Biochemist: What is the target, and where does the binder sit?

Structural biologist: It is the type III effector Maj, or possibly one domain of it. An antibody Fv is modelled against a site made mostly of helices and loops.

Biochemist: Here are the sequences, numbered sequentially along each chain rather than by antibody convention.

Target: MAAIEKQYLYTPKAFSCGKVASPADKNQGSAKLFSFAKLNKLSKDTTLQCFGRYYREDVLKNPSGADHGNIRNFMEFGWDGVSFPDGLALKEK

Starting Fv: VH: EVKLEESGGGLVQPGGSLKLSCAASGFTGSGAYMSWVRQTPDKRLELVAATVNYLNLTYYPDSVKGRFTISRDRAKNTLYLQMSSLKSEDTAMYYCTRLSYSGNIPTIYWGQGTLVTVSA VL: DIVMTQSQKFMSTSVGDRVTVTCKASQNIESELAWYQQKPGQSPKGLIYSASNRFSGVPDRFIGSGSGTDFTLTISNVQSGDLAEYFCQQDYNDLDTFGAGTKLELK

Predicted starting complex, target first:
């Protein structure tokens, strides 16, 4: 589930997910995916599936792990925990 | 100014078919999420179809699954709802909706609706 | 399906009053709840998204609150223009469902 880069303009954006805060130069793969999911009204579960192997393998099979903080916080806090104070990182062309 | 305009409603007999159109104008972009929501005579609202354009995902509740098909023509900026095997329960005002964002602020746009009456 | 229950079909109020519309979800939907207003002869209009955020242009006398299964829309200082039907809607999963609506009437 890669971002559809032909259809979106990407601008690095700060965001937070649960207890993880990311500046505009960090974790921009998650910034793109969360932005895409909001623009497309994806549910929590569908958004988690878009993380693909990182969610299914790295997070679900290692529930006490510390990697993939944004995925793990999204699992716990859902969309309530996601904030883009300077706007979403994607804009439809 | 942005606008959603539904058309194609009318009177149809049970078992019949009808195709609804929703023309979008004034929007930037092609619209990532669009849907059809109907309002029955008792004022209840029901999502009957939704599409996520860039993922080729479509969603239908069980009440219409297999009978209704959502599609779009990107060149005409138009959303469609093909309805078949219509029942009296499908009588409703059918609204087209579109989600749009400005920064992190969403807006849900609704058209004026098109009336579908299924009656013997 | 997630069932959204608005137990009050009708509510009577007066201009200047404070009224609270309730909505209950059949399961935890976190804060994935919207409120819509529909005036007679018009399409629905968004009021609240994510349980407590007002859509642009919505007066701050409309206050959404709640999470989990129990949600409220509070209208303070009711105006005559607020006499409408109010619907809650979950968008927690991909098959949005709506409450049956609560009609606000003038006494």
């Amino acid at each position: 589930m890669a971002a559809i880069e032909k259809q979106y303009l990407y601008t690095p954006k700060a965001f937070s997910c649960g207890k993880v805060a990311s500046p505009a130069d960090k974790n921009q793969g998650s910034a793109k995916l969360f932005s895409f999911a909001k623009l497309n009204k994806l549910s929590k579960d569908t958004t988690l599936q878009c993380f693909g192997r990182y969610y299914r393998e790295d997070v679900l099979k290692n529930p006490s792990g510390a990697d993939h903080g944004n995925i793990r916080n999204f699992m716990e806090f859902g969309w309530d925990g996601v904030s883009f104070p300077d706007g979403l990182a994607l804009k439809e062309k | 100014e942005v606008k959603l305009e539904e058309s194609g409603g009318g009177l149809v007999q049970p078992g019949g078919s009808l195709k609804l159109s929703c023309a979008a104008s004034g929007f930037t972009g092609s619209g990532a999420y669009m849907s059809w929501v109907r309002q029955t005579p008792d004022k209840r609202l029901e999502l009957v179809a939704a599409t996520v354009n860039y993922l080729n995902l479509t969603y239908y509740p069980d009440s219409v699954k297999g009978r209704f098909t959502i599609s779009r023509d990107r060149a005409k900026n138009t959303l469609y709802l093909q309805m078949s095997s219509l029942k009296s329960e499908d009588t409703a005002m059918y609204y087209c909706t579109r989600l749009s964002y400005s920064g992190n602020i969403p807006t849900i746009y609704w058209g004026q609706g098109t009336l579908v009456t299924v009656s013997a | 399906d997630i069932v959204m229950t608005q137990s009050q079909k009708f509510m009577s109020t007066s201009v200047g009053d404070r009224v609270t519309v309730t909505c209950k979800a059949s399961q935890n939907i976190e804060s994935e709840l919207a409120w819509y207003q529909q005036k007679p002869g018009q399409s629905p209009k968004g009021l609240i998204y994510s349980a407590s955020n007002r859509f642009s242009g919505v007066p701050d006398r409309f206050i959404g609150s709640g999470s989990g299964t129990d949600f409220t829309l509070t209208i303070s200082n009711v105006q005559s223009g607020d006499l409408a039907e109010y619907f809650c809607q979950q968008d927690y999963n991909d098959l949005d469902t709506f409450g049956a609506g609560t009609k606000l009437e003038l006494k």

Structural biologist: All the structures and binding outcomes are predictions, with no affinity measurements behind them. We'll label binder residues heavy-chain or light-chain; other numbered residues are the target's.

Biochemist: Heavy-chain Ser30 hydrogen-bonds to the target's Glu92. Would heavy-chain Ser30His be an upgrade for binding?

Structural biologist: No, the prediction is more of a wash. Histidine only grazes Glu92, so serine's bonds seem dispensable. The parent sequence, our best so far, changes only with an improvement.

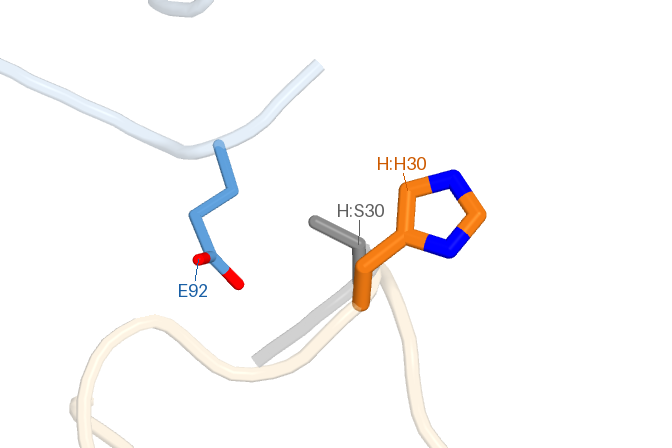
Heavy-chain Ser30His beside Glu92, with the old side chain gray, the new one orange and target residues blue. In every panel, a dashed line is a polar contact in that particular model; the discussion ignores those that don't recur across predictions.

Biochemist: Heavy-chain Tyr101 rests against Lys38, Leu39 and Leu88. How does heavy-chain Tyr101Pro look?

Structural biologist: Poor; predicted binding deteriorates sharply. No reliable pose emerges, but proline probably sacrifices the aromatic packing and constrains the loop.

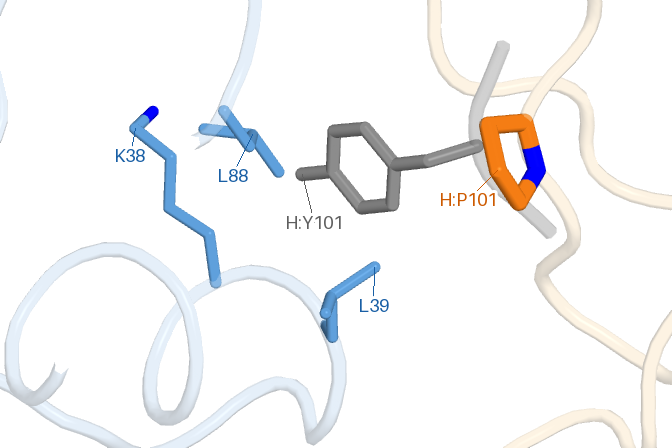
Heavy-chain Tyr101Pro, overlaid on the earlier pose, with Lys38, Leu39 and Leu88.

Biochemist: Light-chain Glu30 forms a salt bridge with Lys44. In what direction, if any, would light-chain Glu30Asp plus heavy-chain Ser30His move binding?

Structural biologist: Upward, as computed, and both join the parent sequence. Histidine again skims Glu92, while aspartate loses the bridge and approaches the similarly charged Asp80, so the contacts don't explain the gain. Since histidine alone changes little, I suspect the aspartate or the combination.

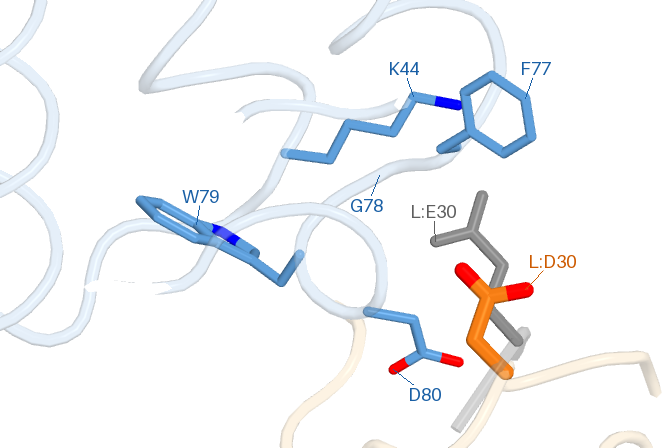
Light-chain Glu30Asp with Lys44, Trp79 and Asp80.

Biochemist: Heavy-chain Asn104 hydrogen-bonds to Phe84's backbone and touches Gly87. Suppose someone swaps in heavy-chain Asn104Thr. An upgrade?

Structural biologist: No, a predicted downgrade. Threonine meets Gly87 and Leu88 but loses the Phe84 bond, perhaps lacking the amide's reach.

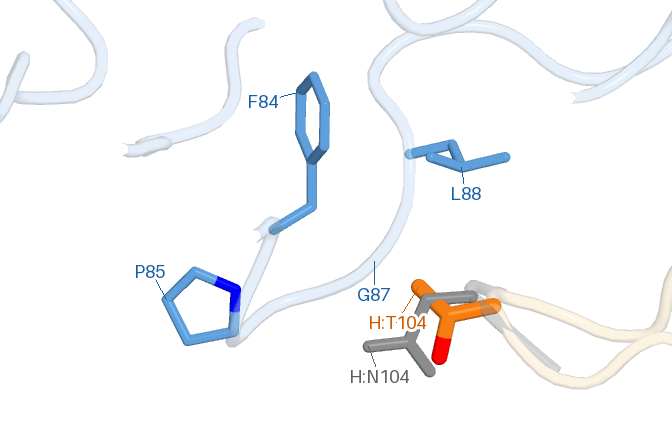
Heavy-chain Asn104Thr with Phe84, Gly87 and Leu88.

Biochemist: Light-chain Asp96 makes a salt bridge with Lys41. How does light-chain Asp96Trp look?

Structural biologist: Poor; modelled binding falls steeply, with no dependable pose. A bulky, neutral ring presumably cannot replace that charge pairing.

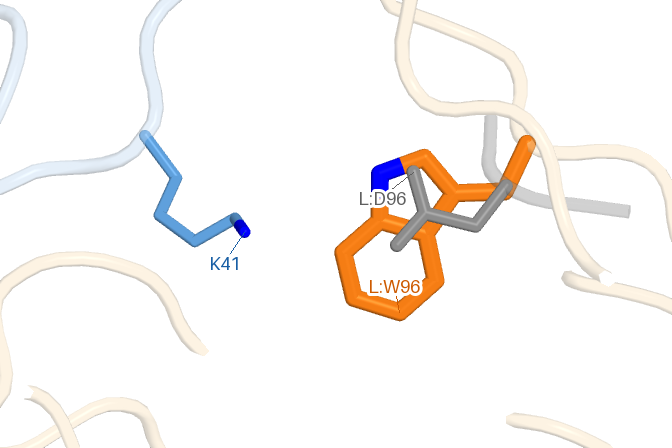
Light-chain Asp96Trp with Lys41.

Biochemist: Heavy-chain Val52 lies against Asn40 and Leu42. Which way, if any, does heavy-chain Val52Thr move binding?

Structural biologist: Upward in the prediction, so it is kept. Threonine retains Asn40 and releases Leu42, while heavy-chain Ala32 gains contact with Leu39. A similarly shaped but more polar side chain may suit Asn40 better.

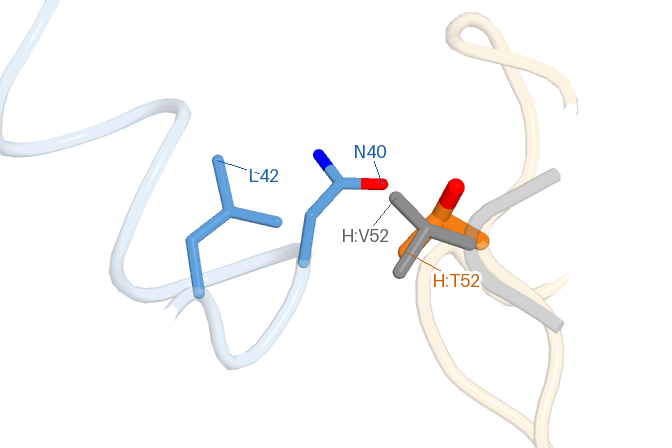
Heavy-chain Val52Thr with Asn40 and Leu42.

Biochemist: Heavy-chain Gly31's backbone bonds to Glu92; heavy-chain Tyr54 touches Tyr8 and hydrogen-bonds to Gln7. Would heavy-chain Gly31Asp and Tyr54Lys together be an upgrade?

Structural biologist: No, a large predicted downgrade. Aspartate makes only glancing contacts, and lysine lies against Gln7 and Phe36. Heavy-chain Arg98 gains a salt bridge to Glu92, but heavy-chain Ala32 loses its hold. Repulsion near Glu92 or the missing ring could be responsible; this round cannot separate them.

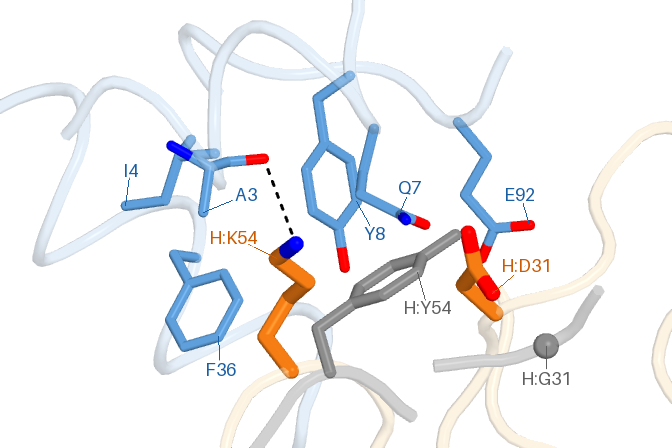
Heavy-chain Gly31Asp and Tyr54Lys with Gln7, Tyr8, Phe36 and Glu92.

Biochemist: Heavy-chain Ala32 touches Leu39 and Asn40, and its backbone bonds to Glu92. How does heavy-chain Ala32Gly look?

Structural biologist: Unremarkable, with predicted binding about unchanged. Those contacts fade, but heavy-chain Tyr54 switches its hydrogen bond from Gln7 to Glu92, possibly compensating.

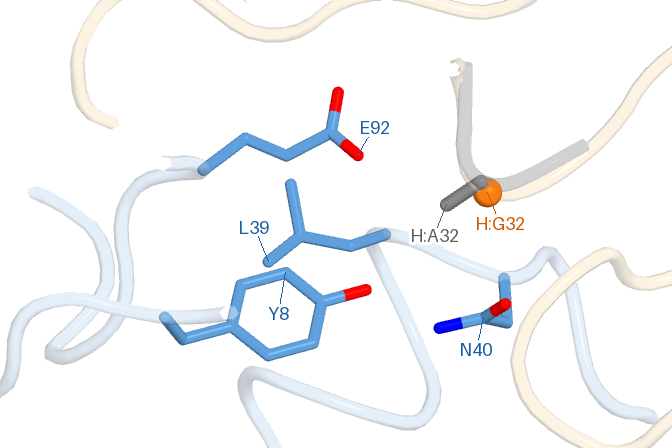
Heavy-chain Ala32Gly with Leu39, Asn40 and Glu92.

Biochemist: Heavy-chain Tyr33 leans on Asn40 and Lys41. Where would heavy-chain Tyr33Asp take binding?

Structural biologist: Far downward, by the prediction. The pose is uncertain, but a small carboxylate probably cannot replace the ring's broad surface, even beside a lysine.

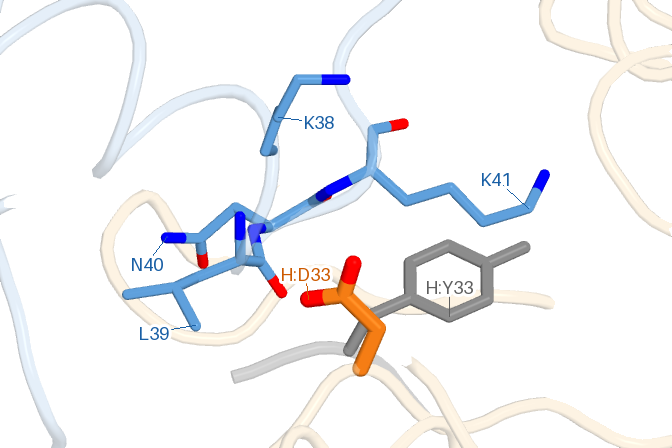
Heavy-chain Tyr33Asp, overlaid on the earlier pose, with Asn40 and Lys41.

Biochemist: Back to heavy-chain Asn104, which contacts Phe84 and Gly87. Would heavy-chain Asn104Gly be an upgrade?

Structural biologist: No, a large computed downgrade. Glycine scarcely reaches Gly87 and Leu88, the Phe84 bond goes, and heavy-chain Gly103 loses its backbone bond to Leu88. Both replacements suggest the amide matters, and glycine may also loosen the loop.

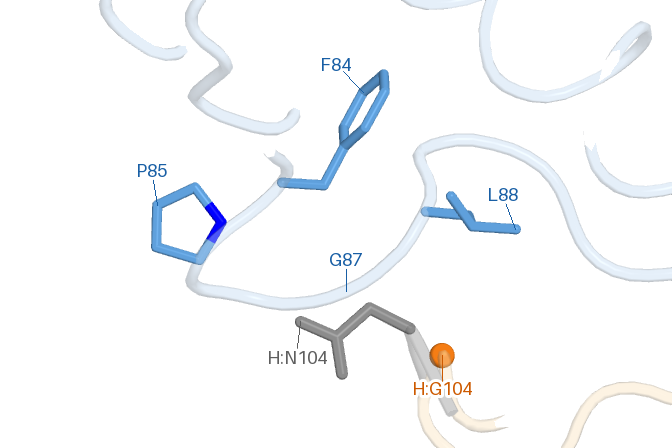
Heavy-chain Asn104Gly with Phe84, Gly87 and Leu88.

Biochemist: Heavy-chain Leu99 sits against Lys41. How does heavy-chain Leu99Phe look?

Structural biologist: Poor; predicted binding deteriorates. Phenylalanine still touches Lys41, which gains a salt bridge with light-chain Asp91, but heavy-chain Tyr54 loses contacts with Gln7 and Tyr8. The extra bulk may shift the fit.

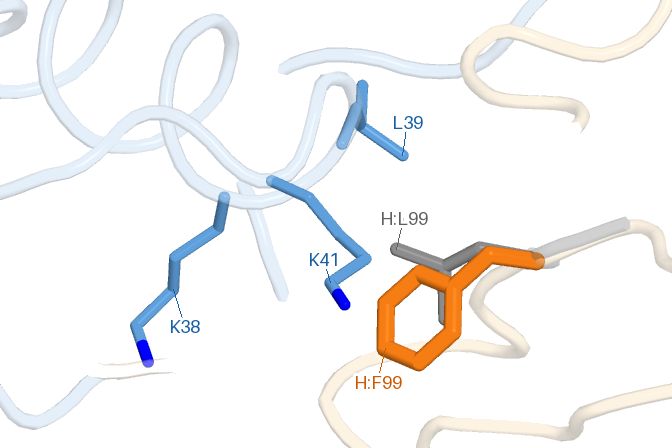
Heavy-chain Leu99Phe with Lys38, Leu39 and Lys41.

Biochemist: Light-chain Ser31 hydrogen-bonds to Asp80 through both backbone and side chain. In what direction, if any, would light-chain Ser31Phe move binding?

Structural biologist: Steeply downward, as modelled. The ring touches Asp80, but both bonds vanish, probably leaving that charge against an unsuitably greasy surface.

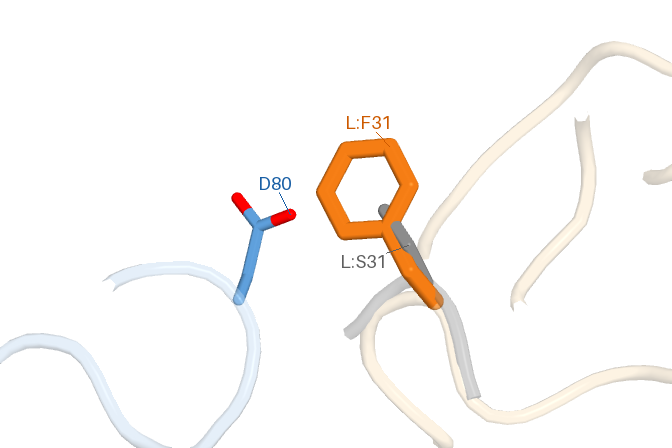
Light-chain Ser31Phe with Asp80.

Biochemist: Heavy-chain Gly103 bonds backbone to backbone with Leu88, and light-chain Glu32 rests on Trp79. Suppose someone combines heavy-chain Gly103Asn with light-chain Glu32Asp. An upgrade?

Structural biologist: No, a large predicted downgrade, without a trustworthy pose. The loop may need glycine's flexibility, or the shorter acid may miss Trp79; neither mutation is isolated.

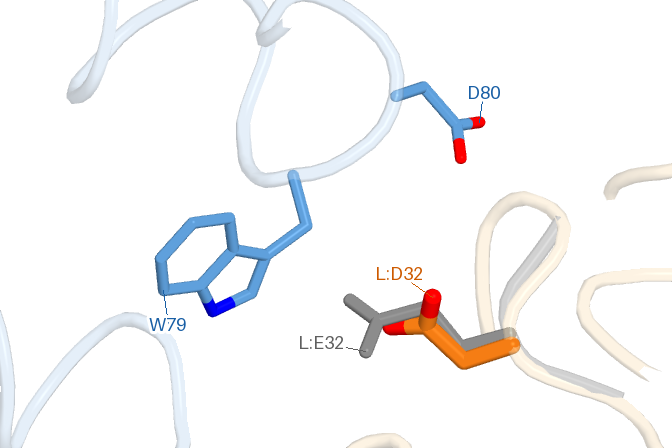
Light-chain Glu32Asp with Trp79 and Asp80.

Biochemist: Heavy-chain Gly29 brushes Glu92 and Lys93, while heavy-chain Tyr101 covers Lys38, Leu39 and Leu88. How do heavy-chain Gly29Asp and Tyr101Phe look together?

Structural biologist: Poor; computed binding drops greatly. Phenylalanine keeps the packing, but aspartate sits near Glu92, which loses its bonds to heavy-chain Gly31 and Ala32. Repulsion is plausible, though the missing hydroxyl could also matter.

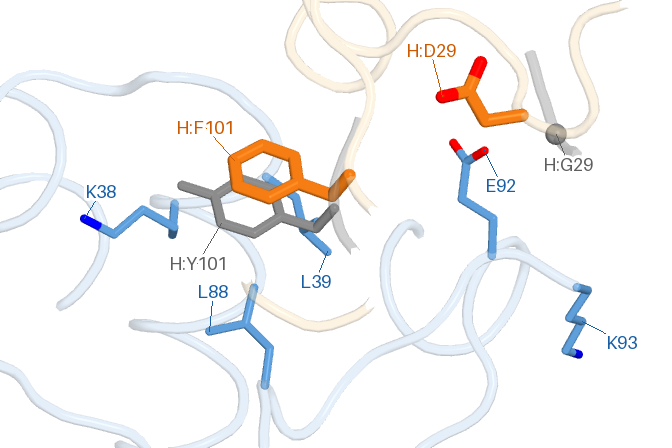
Heavy-chain Gly29Asp and Tyr101Phe with Lys38, Leu39, Leu88, Glu92 and Lys93.

Biochemist: Heavy-chain Asn53 bonds to Asn40 through its backbone. Which way, if any, would heavy-chain Asn53Asp move binding?

Structural biologist: Strongly upward in the prediction, and it enters the parent sequence. Aspartate keeps that bond, hydrogen-bonds to Tyr8 and touches Phe36. Heavy-chain His30 settles against Gln7, Tyr8 and Glu92, although heavy-chain Ala32 and Tyr54 shed some contacts. A carboxylate is a good acceptor for tyrosine's hydroxyl, which may anchor this arrangement.

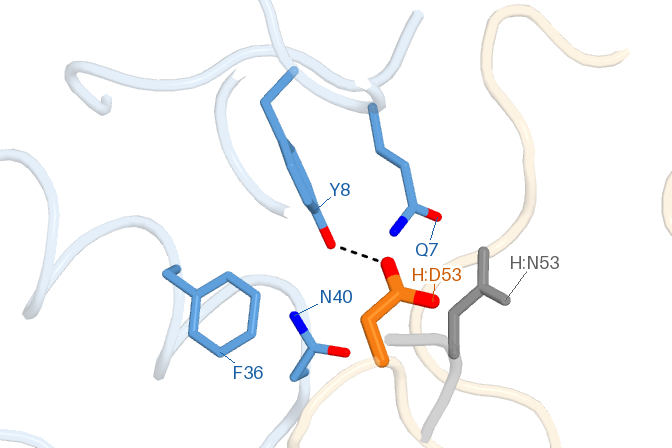
Heavy-chain Asn53Asp with Gln7, Tyr8, Phe36 and Asn40.

Biochemist: Light-chain Asp91 now forms a salt bridge with Lys41, and light-chain Asn93 grazes Ser43. Would light-chain Asp91Asn and Asn93Ser be an upgrade?

Structural biologist: No, a predicted wash. Serine stays marginal, while the new asparagine hydrogen-bonds to Lys41, so this charge appears optional.

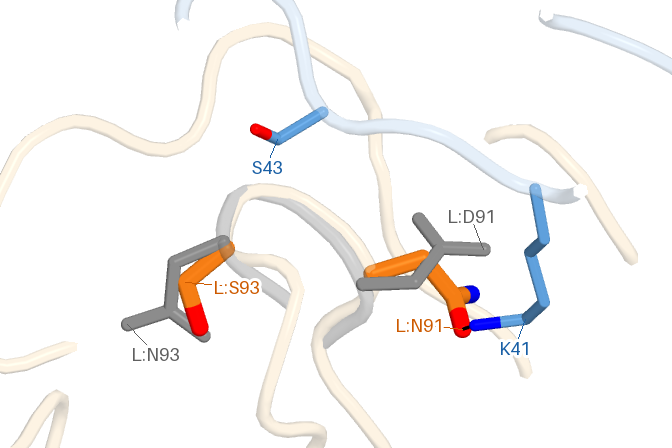
Light-chain Asp91Asn and Asn93Ser with Lys41 and Ser43.

Biochemist: Heavy-chain Ile108 has no consistent contact with the target. How does heavy-chain Ile108Val look alongside light-chain Asp91Asn, at that same salt bridge?

Structural biologist: Unremarkable, with expected binding about unchanged. Valine remains uninvolved, and asparagine simply rests against Lys41. Perhaps light-chain Asp96 supplies enough countercharge.

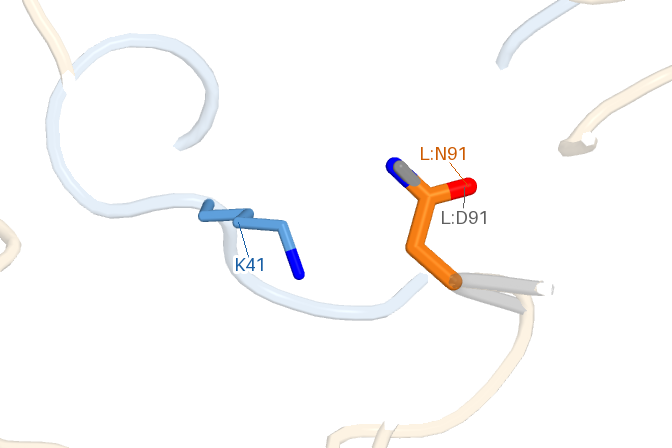
Light-chain Asp91Asn with Lys41.

Biochemist: Which design comes out best overall?

Structural biologist: The one carrying heavy-chain Ser30His, Val52Thr and Asn53Asp with light-chain Glu30Asp. It is predicted to bind far better than the start, with a confidently modelled interface.

Final Fv: VH: EVKLEESGGGLVQPGGSLKLSCAASGFTGHGAYMSWVRQTPDKRLELVAATTDYLNLTYYPDSVKGRFTISRDRAKNTLYLQMSSLKSEDTAMYYCTRLSYSGNIPTIYWGQGTLVTVSA VL: DIVMTQSQKFMSTSVGDRVTVTCKASQNIDSELAWYQQKPGQSPKGLIYSASNRFSGVPDRFIGSGSGTDFTLTISNVQSGDLAEYFCQQDYNDLDTFGAGTKLELK

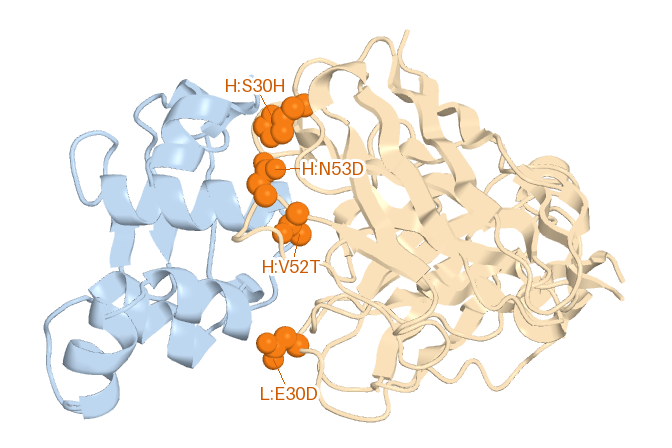
The final complex, with the target pale blue, the binder pale orange and side chains that differ from the start as orange spheres.

Biochemist: So what does this target want from a binder?

Structural biologist: The predictions favor aromatic rings at heavy-chain 33 and 101, covering the stretch from Lys38 to Lys41, with leucine at heavy-chain 99 and an acid at light-chain 96 meeting Lys41. Around these they favor compact polar partners: heavy-chain Asp53 for Tyr8, heavy-chain Thr52 for Asn40, heavy-chain Asn104 for Phe84's backbone and light-chain Ser31 for Asp80. Heavy-chain 30 and 32 and light-chain 91 look more tolerant.

They disfavor removing those rings, shortening heavy-chain Asn104, or adding bulk against Lys41 or Asp80. More tentatively, since the evidence comes from paired mutations, they favor keeping heavy-chain Tyr54 and Gly103 and light-chain Glu32, and avoiding acids at heavy-chain 29 and 31, beside the target's Glu92.